# Mutating a helical minibinder against a bacterial GAF domain

The starting design is a 64-residue minibinder that rests its first and third helices against a bacterial GAF domain-containing protein.

Target: MRAMNEKSASYQSWLESFASEHGATAGTVHLQRGDDLFLVAALNIPPPLMAAVQHVPHGKGMAGLAQVRKQPVQTCNLKEDTSSDIKPGAKAVDARAAVAIPVLDATGRVRAVVGIAFTEEGSLAAERETSLMAAASRLPIADG

Starting binder: SEEEDLYKALRQLIYYIRKAEQGDEDSEKELIKEAKEMRKRFPSEKVQIIFRLLEIGFDFKEED

Predicted starting complex, target first:
């Protein structure tokens, strides 16, 4: 009991710092256990949604796609890809997007998925996705 | 309150999402209807953020 609470607090603290650093207003951390993802931290998630995403089956949603693809998945990536339109570069850093970021272990397997959401509209530029994935790789490694 | 109403609507939406994921075609229609009603009833910024967060854990498409 005590050890489980300390592990959750560690992930929660990390998520709060990660979200603040990257300007996200909401976020999640799911750890991979077996084939599936289990919620260990949540920031500004409405309670009904938090309860509903406690367990995310393999391949489900943006988080499950990030797990399968081993690459970040944005909300715009779930629709038919229309990125062939080059938007004017007035806003290279997007808003009102959600992104699921896979966290790999030393063997290249997914150990976690970090989700964050922004209040601004649009999609994330590729440079920002790369930066987010690098930053998310510092998610604490589970003890045991 | 408005927050309580929003959470109630969100629970109902999640119920329909889960049933639709199981292949229930009637629930897919109710999902679309409920999502449209939420867009009308609640501040658009809150609804948009919630719908994007739903996509993290569910196969949910934000149409319209």
């Amino acid at each position: 009991m005590r050890a489980m609470n300390e592990k959750s607090a560690s992930y929660q603290s990390w998520l709060e710092s990660f979200a603040s650093e990257h300007g996200a207003t909401a976020g999640t951390v799911h750890l991979q256990r077996g084939d599936d993802l289990f919620l260990v931290a949540a920031l500004n998630i409405p309670p009904p949604l938090m309860a509903a995403v406690q367990h995310v089956p393999h391949g489900k949603g943006m988080a499950g796609l990030a797990q399968v693809r081993k690459q970040p998945v944005q909300t715009c990536n779930l629709k038919e890809d229309t990125s062939s339109d080059i938007k004017p570069g007035a806003k290279a850093v997007d808003a009102r997007a959600a992104v699921a970021i896979p966290v790999l272990d030393a063997t290249g397997r997914v150990r976690a998925v970090v989700g964050i959401a922004f209040t601004e509209e649009g999609s994330l530029a590729a440079e920002r996705e790369t930066s987010l994935m690098a930053a998310a790789s510092r998610l604490p490694i589970a003890d045991g | 309150s408005e927050e309580e109403d929003l959470y109630k609507a969100l629970r109902q939406l999640i119920y329909y999402i889960r049933k639709a994921e199981q292949g229930d075609e009637d629930s897919e229609k109710e999902l679309i209807k409920e999502a449209k009603e939420m867009r009308k009833r609640f501040p658009s910024e809150k609804v948009q953020i919630i719908f994007r967060l739903l996509e993290i854990g569910f196969d949910f498409k934000e149409e319209d």

Binder helix 1 lies along target Pro46, Pro47, Pro48 and Ala52. Helix 3 sets hydrophobic side chains against target Ile45, Leu49 and a neighbouring sheet, and its far end makes backbone hydrogen bonds to target Met62 and Ala63.

Every structure here, and every gain, loss or tie, is a computational estimate rather than a measurement. Mutations are always in the binder, and each round starts from the best design so far, the incumbent.

## Round 1: Tyr7Trp, Ile56Asn, Phe58Gln, Glu62Tyr

Binder Tyr7 covers the target prolines, Ile56 meets target Gly115, Phe58 rests on target Ala52 and Lys60, and Glu62 grazes target Lys79. With these mutations, the binder is predicted to bind far less strongly. No reliable pose emerges. Making two hydrophobic contacts polar is a plausible cause, though neither change is isolated.

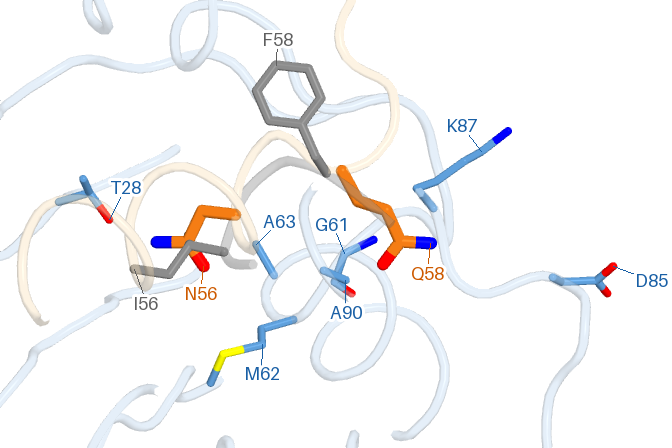
Ile56Asn and Phe58Gln near target Gly61, Met62 and Ala63, with old side chains gray, new ones orange and target residues blue. In every panel, a dashed line is a polar contact in that particular model; some don't hold up in repeat predictions, and the text doesn't count them.

## Round 2: Tyr7Lys

The binder's Tyr7 ring lies against target Pro46, Pro47 and Pro48. For Tyr7Lys, predicted binding is much lower, and the binder cannot be placed with confidence. Aromatic faces pair well with proline rings, and a flexible, charged lysine probably makes a poor substitute.

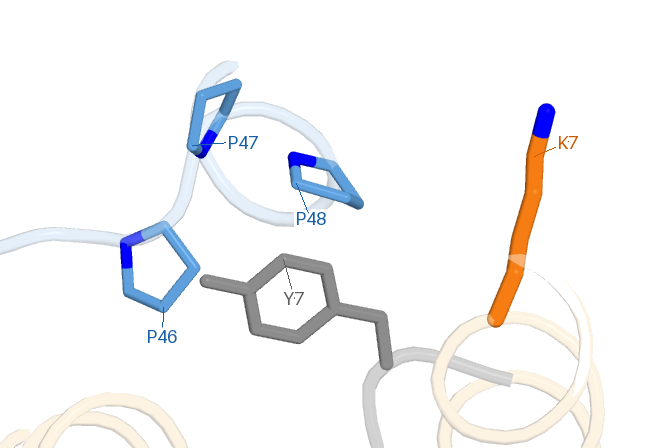
Tyr7Lys beside target Pro46, Pro47 and Pro48.

## Round 3: Leu10Phe, Leu53Lys, Leu54Val, Phe58Tyr

Binder Leu10 touches the target prolines, Leu53 and Leu54 share target Leu49, and Phe58 meets target Ala52 and Lys60. Think of this set as a major downgrade to predicted binding. The pose is uncertain, but putting lysine's charge in a hydrophobic patch is one likely problem.

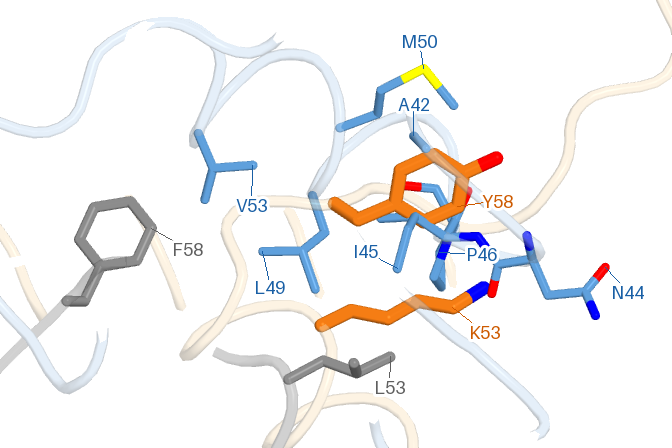
Phe58Tyr and Leu53Lys laid onto the earlier design's pose, with target Ile45, Leu49 and Val53.

## Round 4: Tyr7Ile

This again replaces the binder ring covering the target prolines. Computed affinity following Tyr7Ile turns out far lower, with no dependable pose. Isoleucine is hydrophobic but short and branched, which suggests that tyrosine's reach or flat shape matters here.

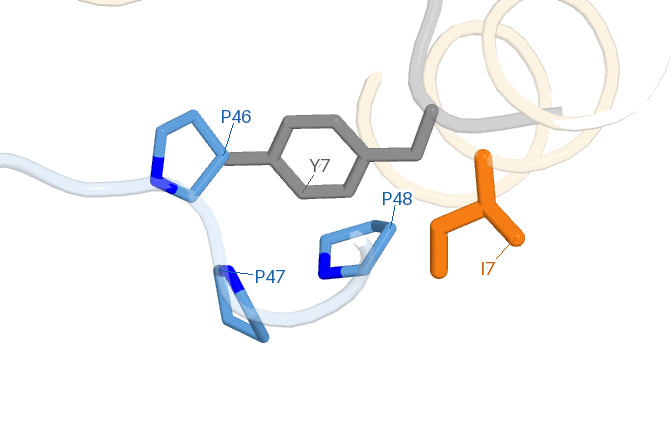
Tyr7Ile next to target Pro46, Pro47 and Pro48.

## Round 5: Leu10Phe, Glu55Asp, Gly57Pro, Asp59Leu

Binder Leu10 contacts the target prolines, Glu55 and Asp59 hydrogen-bond to the target backbone at Met62 and Gly61 respectively, and Gly57 makes only glancing contact. Mutated this way, the binder is expected to bind much less strongly. No convincing complex forms. Proline may distort the end of helix 3, and leucine cannot make aspartate's side-chain hydrogen bonds.

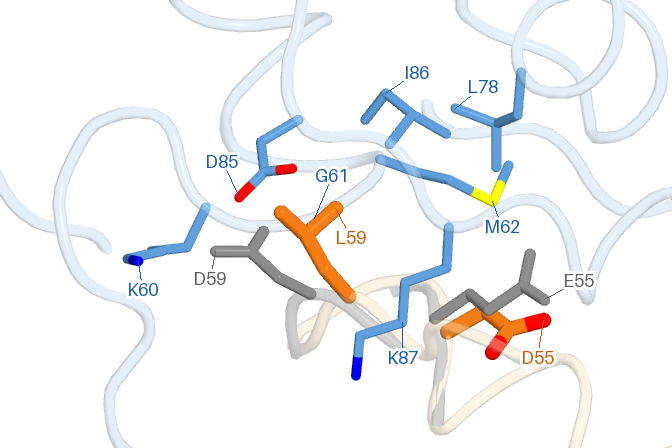
Glu55Asp and Asp59Leu with target Lys60, Gly61, Met62 and Leu78.

## Round 6: Arg11Gln, Ile49Thr, Arg52Pro, Phe58Tyr

Binder Arg11 touches target Pro48, Ile49 brushes target Thr119, Arg52 hydrogen-bonds to the backbone of target Arg96, and Phe58 lies on target Ala52. For this combination, modelled binding is far lower and the placement unresolved. A proline inside helix 3 is the natural suspect, since it interrupts helical hydrogen bonding.

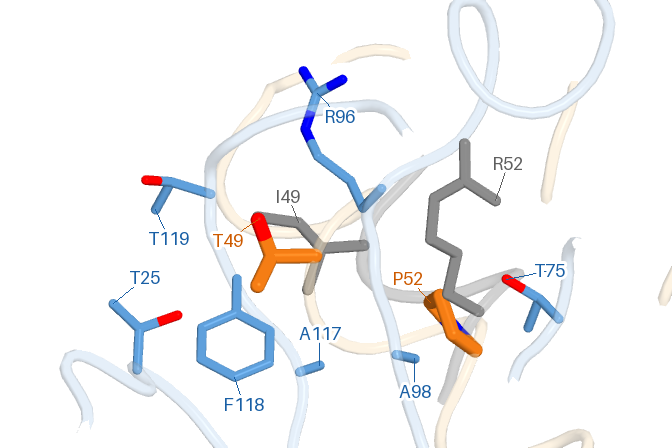
Arg52Pro and Ile49Thr near target Arg96, Ala98 and Thr119.

## Round 7: Arg18Ser, Arg52Phe, Asp59Gln, Glu62Asp

Binder Arg52 and Asp59 hydrogen-bond to the target backbone at Arg96 and Gly61, while binder Arg18 and Glu62 are peripheral. Think of these mutations as a large downgrade to computed binding.

Binder Phe52 now lies on the sheet around target Gly115 and Ala117, and Asp62 forms a salt bridge with target Lys87. However, both hydrogen bonds disappear, and binder Ile50 and Leu53 lose contact with target Pro46 and Ala26 respectively. The additions apparently cannot repay those losses.

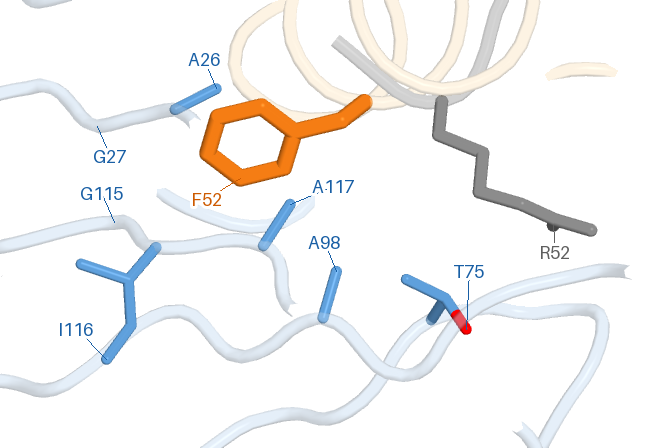
Arg52Phe among target Gly27, Ala98, Gly115, Ile116 and Ala117.

## Round 8: Tyr7Ile, Ile14Leu, Gln48Trp, Ile50Val

Binder Tyr7, Ile14 and Ile50 all touch the target's proline stretch, and Gln48 hydrogen-bonds to target Arg96. Predicted affinity following these mutations turns out much lower, without a trustworthy pose. Tyr7Ile is already damaging alone, so this says little about the others.

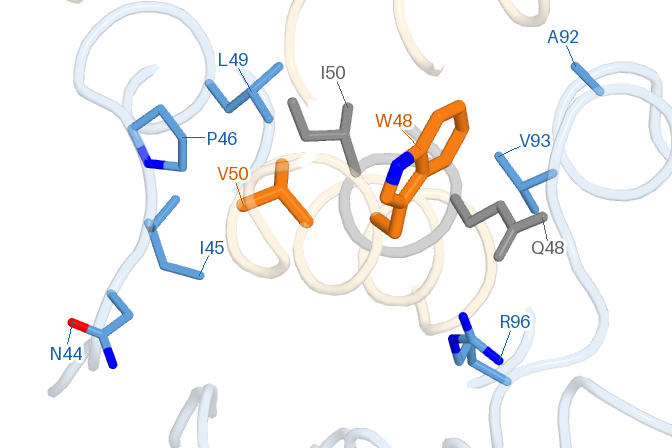
Ile50Val and Gln48Trp with target Pro46, Leu49 and Arg96.

## Round 9: Ile14Phe

Binder Ile14 sits against target Pro48 and Ala52. If it becomes phenylalanine, the binder is predicted to bind far less strongly. There is no settled pose to inspect, but the ring may be too bulky for this close approach between helices.

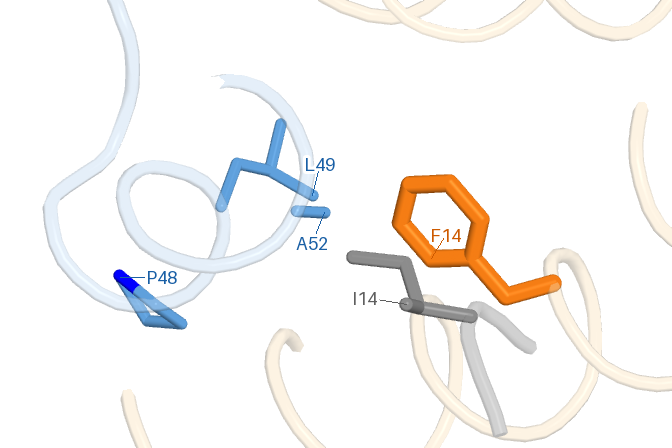
Ile14Phe beside target Pro48, Leu49 and Ala52.

## Round 10: Tyr7Trp, Gln48Trp, Leu53Val, Gly57Lys

Binder Tyr7 covers the target prolines, Gln48 bonds to target Arg96, Leu53 contacts target Ile45 and Leu49, and Gly57 skims target Val53 and Val56. For this set, predicted binding is roughly steady, and the incumbent stays.

The pose shifts. Binder Trp7, Leu10 and Arg11 come away from the prolines, while Trp48 settles against target Val93, Asp94, Arg96 and Ala117. Binder Lys57 lies along the two target valines and hydrogen-bonds to the target backbone at Ala52 and His55. Gains on helix 3 seem to offset losses on helix 1.

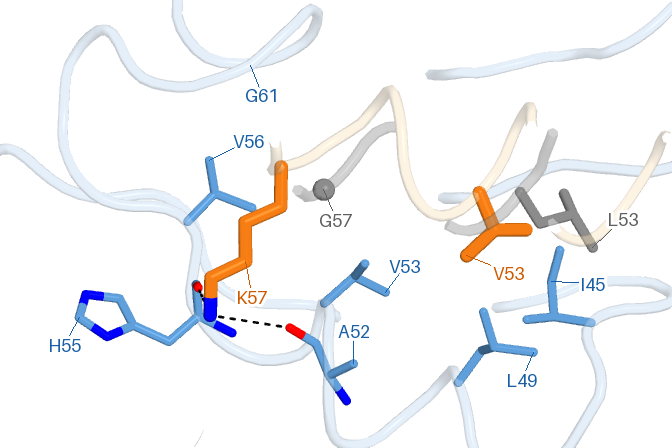
Gly57Lys and Leu53Val with target Ile45, Leu49, Val53, His55 and Val56.

## Round 11: Arg18His, Glu21Leu, Glu45Asp, Ile49Lys

Binder Glu21 forms a salt bridge with target Lys60, while the other three residues hardly reach the target. Think of this group as a steep downgrade to modelled binding. No clear pose survives. Losing the salt bridge may contribute, as may changes in the binder's own helix stability.

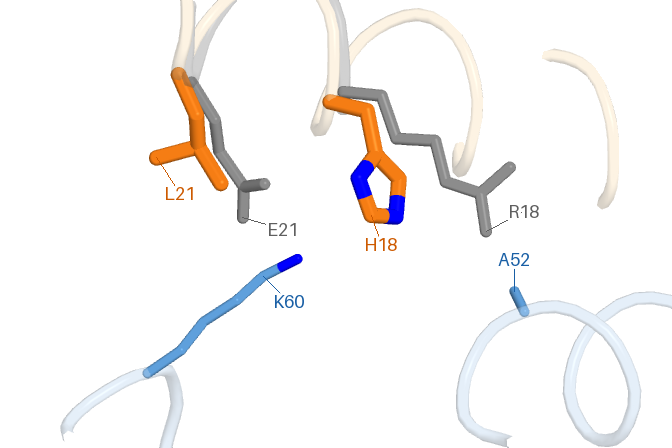
Arg18His and Glu21Leu superimposed on the earlier design's pose, near target Ala52 and Lys60.

## Round 12: Leu54Arg

Binder Leu54 leans on target Leu49. Computed affinity following Leu54Arg turns out far lower, and the docking becomes uncertain. A long, charged side chain probably fits badly in this hydrophobic spot, disturbing either the interface or the binder's own packing.

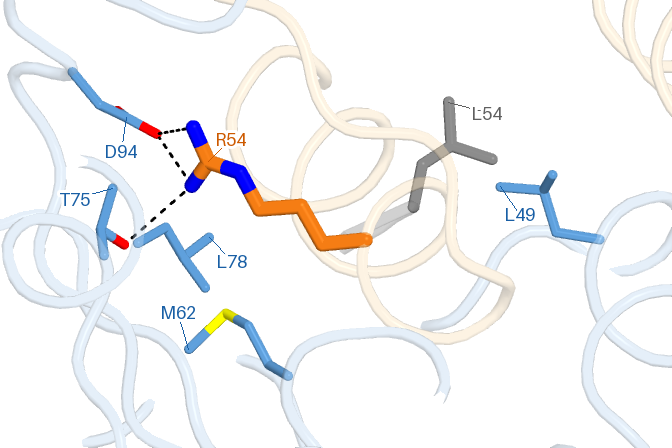
Leu54Arg with target Leu49, Met62, Thr75 and Leu78.

## Round 13: Tyr7Asp, Asp26Glu, Glu45Val, Glu62Pro

Of these binder residues, only Tyr7, on the target prolines, makes substantial contact. With all four changed, the binder is expected to bind much less strongly. It has no reliable placement. Trading the ring for a small charged group could explain this, in line with the single mutations at that position.

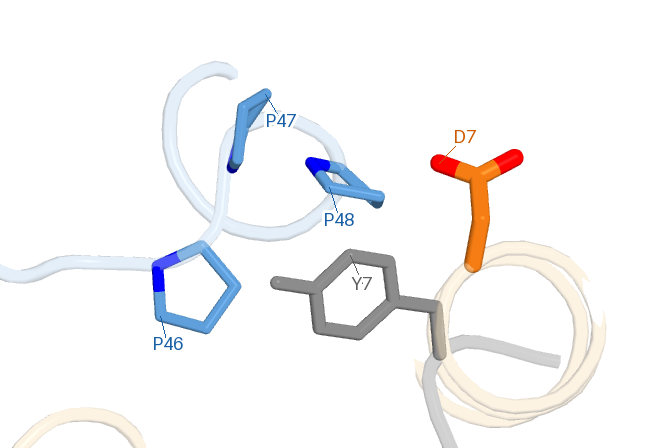
Tyr7Asp near target Pro46, Pro47 and Pro48.

## Round 14: Ile56Tyr

Binder Ile56 touches target Gly115, and its backbone hydrogen-bonds to target Met62 and Ala63. For Ile56Tyr, predicted binding is lower.

The tyrosine reaches target Ala100, but the pose shifts and the bond to target Ala63 is lost, as is the salt bridge from binder Glu21 to target Lys60. The ring likely needs more room than the original arrangement offers.

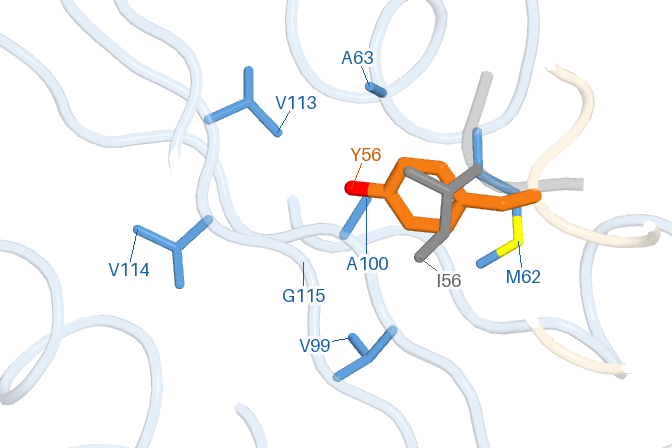
Ile56Tyr among target Met62, Ala63, Ala100 and Gly115.

## Round 15: Gly57His

Binder Gly57, at the end of helix 3, has no side chain and only skims target Val53, Val56, Lys60 and Gly61. Think of Gly57His as a large upgrade to predicted binding. This variant becomes the incumbent.

Histidine nestles against both target valines and hydrogen-bonds to target Thr28. It probably fills an empty space while satisfying a polar group there. Nearby contacts adjust: binder Ile14 trades target Pro48 for Leu49, and binder Leu54 loses touch with that same leucine.

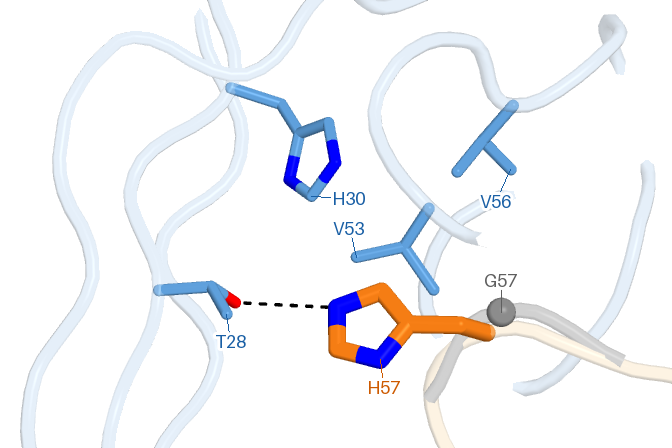
Gly57His with target Thr28, His30, Val53 and Val56.

## Round 16: Glu21Gly, Gln48Arg, Leu53Ser, His57Leu

In the incumbent, Glu21 pairs with target Lys60, Gln48 has no lasting contact, Leu53 meets target Ala26, Ile45 and Leu49, and His57 bonds to target Thr28. Modelled affinity following these mutations turns out far lower, with no credible pose. Removing a salt bridge, a hydrophobic anchor and a hydrogen bond together is presumably too much.

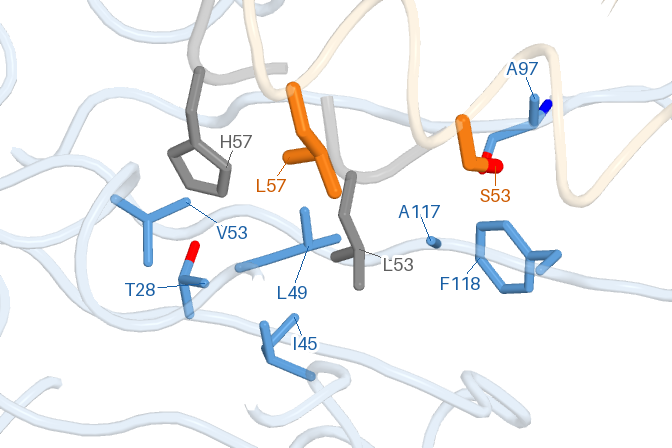
His57Leu and Leu53Ser near target Thr28, Ile45, Leu49 and Val53.

## Round 17: Ile14Tyr

Binder Ile14 now contacts target Leu49 and Ala52. If it becomes tyrosine, the binder is predicted to bind less strongly.

The ring keeps both partners, but binder Arg18 loses the hydrogen bond it makes to the backbone of target Ala52 in the incumbent, and binder Leu53 parts from target Leu49. As with phenylalanine, extra bulk may prevent neighbouring residues from seating well.

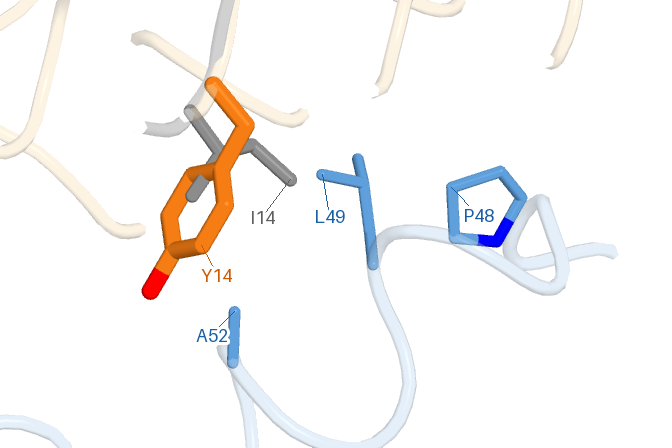
Ile14Tyr beside target Pro48, Leu49 and Ala52.

## Round 18: Tyr7Arg, Ile14Leu, Leu53Glu, Asp59Arg

Binder Tyr7 covers the target prolines, Ile14 and Leu53 share target Leu49, and Asp59 bonds to the backbone of target Gly61. For this set, computed binding is much lower and the pose undetermined. Placing charges against two nonpolar patches is a likely cause, though the individual effects cannot be separated.

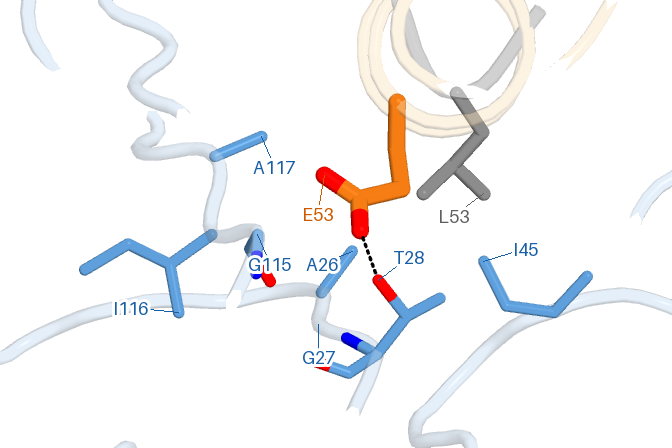
Leu53Glu with target Ala26, Thr28, Ile45 and Ala117.

## Round 19: Asp26Glu, Gln48Glu, Ile56Leu, Asp64Asn

Binder Ile56 contacts target Met62, Ala98 and Gly115, while the other three have no persistent target partner. Think of this set as an upgrade to predicted binding. All four mutations pass into the incumbent.

Binder Leu56 keeps isoleucine's contacts and backbone hydrogen bonds and also reaches target Ala100. Binder Glu48 rests against target Arg96, a favorable charge match, although no salt bridge appears. Either could account for the gain. Binder Glu26 and Asn64 still make no steady contact.

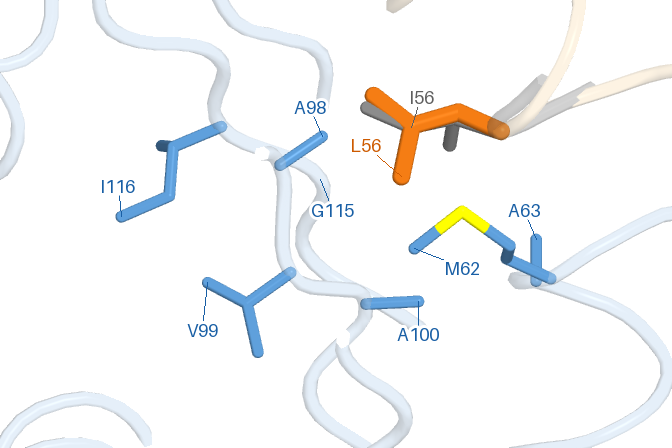
Ile56Leu among target Met62, Ala63, Ala98, Ala100 and Gly115.

## The resulting design and what this target wants

The best design carries Gly57His plus Asp26Glu, Gln48Glu, Ile56Leu and Asp64Asn. It is predicted to bind far better than the starting design, with a confidently modelled interface.

Final binder: SEEEDLYKALRQLIYYIRKAEQGDEESEKELIKEAKEMRKRFPSEKVEIIFRLLELHFDFKEEN

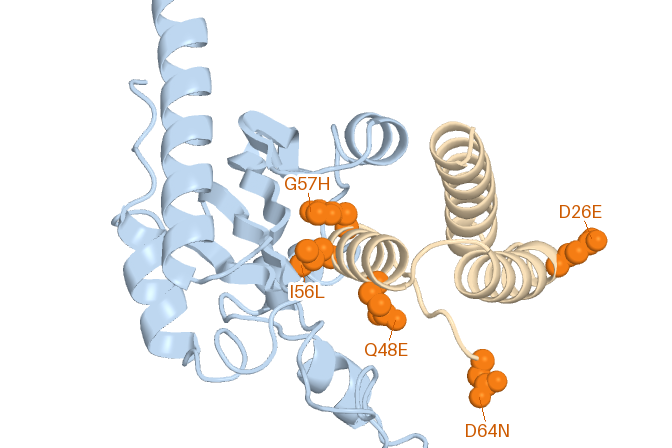
The whole final complex, with the target pale blue, the binder pale orange and side chains that differ from the start as orange spheres.

The predictions favor a binder anchored by the end of helix 3. The clearest preference is histidine at binder position 57, packed against target Val53 and Val56 and hydrogen-bonded to target Thr28. Position 56 suits a medium aliphatic side chain, leucine in the best design, that preserves the backbone bonds to target Met62 and Ala63. Positions 53 and 54 are best kept hydrophobic. Binder Arg52 and Asp59 supply hydrogen bonds to the target backbone and Glu21 pairs with target Lys60, although these residues, like Leu53, are only ever mutated in groups.

On helix 1, the predictions favor tyrosine at position 7 over the target prolines and a compact isoleucine at 14. The only variant that replaces Tyr7 without a predicted penalty has a shifted pose and new contacts elsewhere.

They disfavor aromatic bulk at binder positions 14 and 56, and charge at 7 and 54. On the weaker evidence of grouped mutations, they also argue against polar or charged residues at 53 and proline in helix 3. Extra contacts appear most useful when they leave the existing hydrogen bonds to the target backbone intact.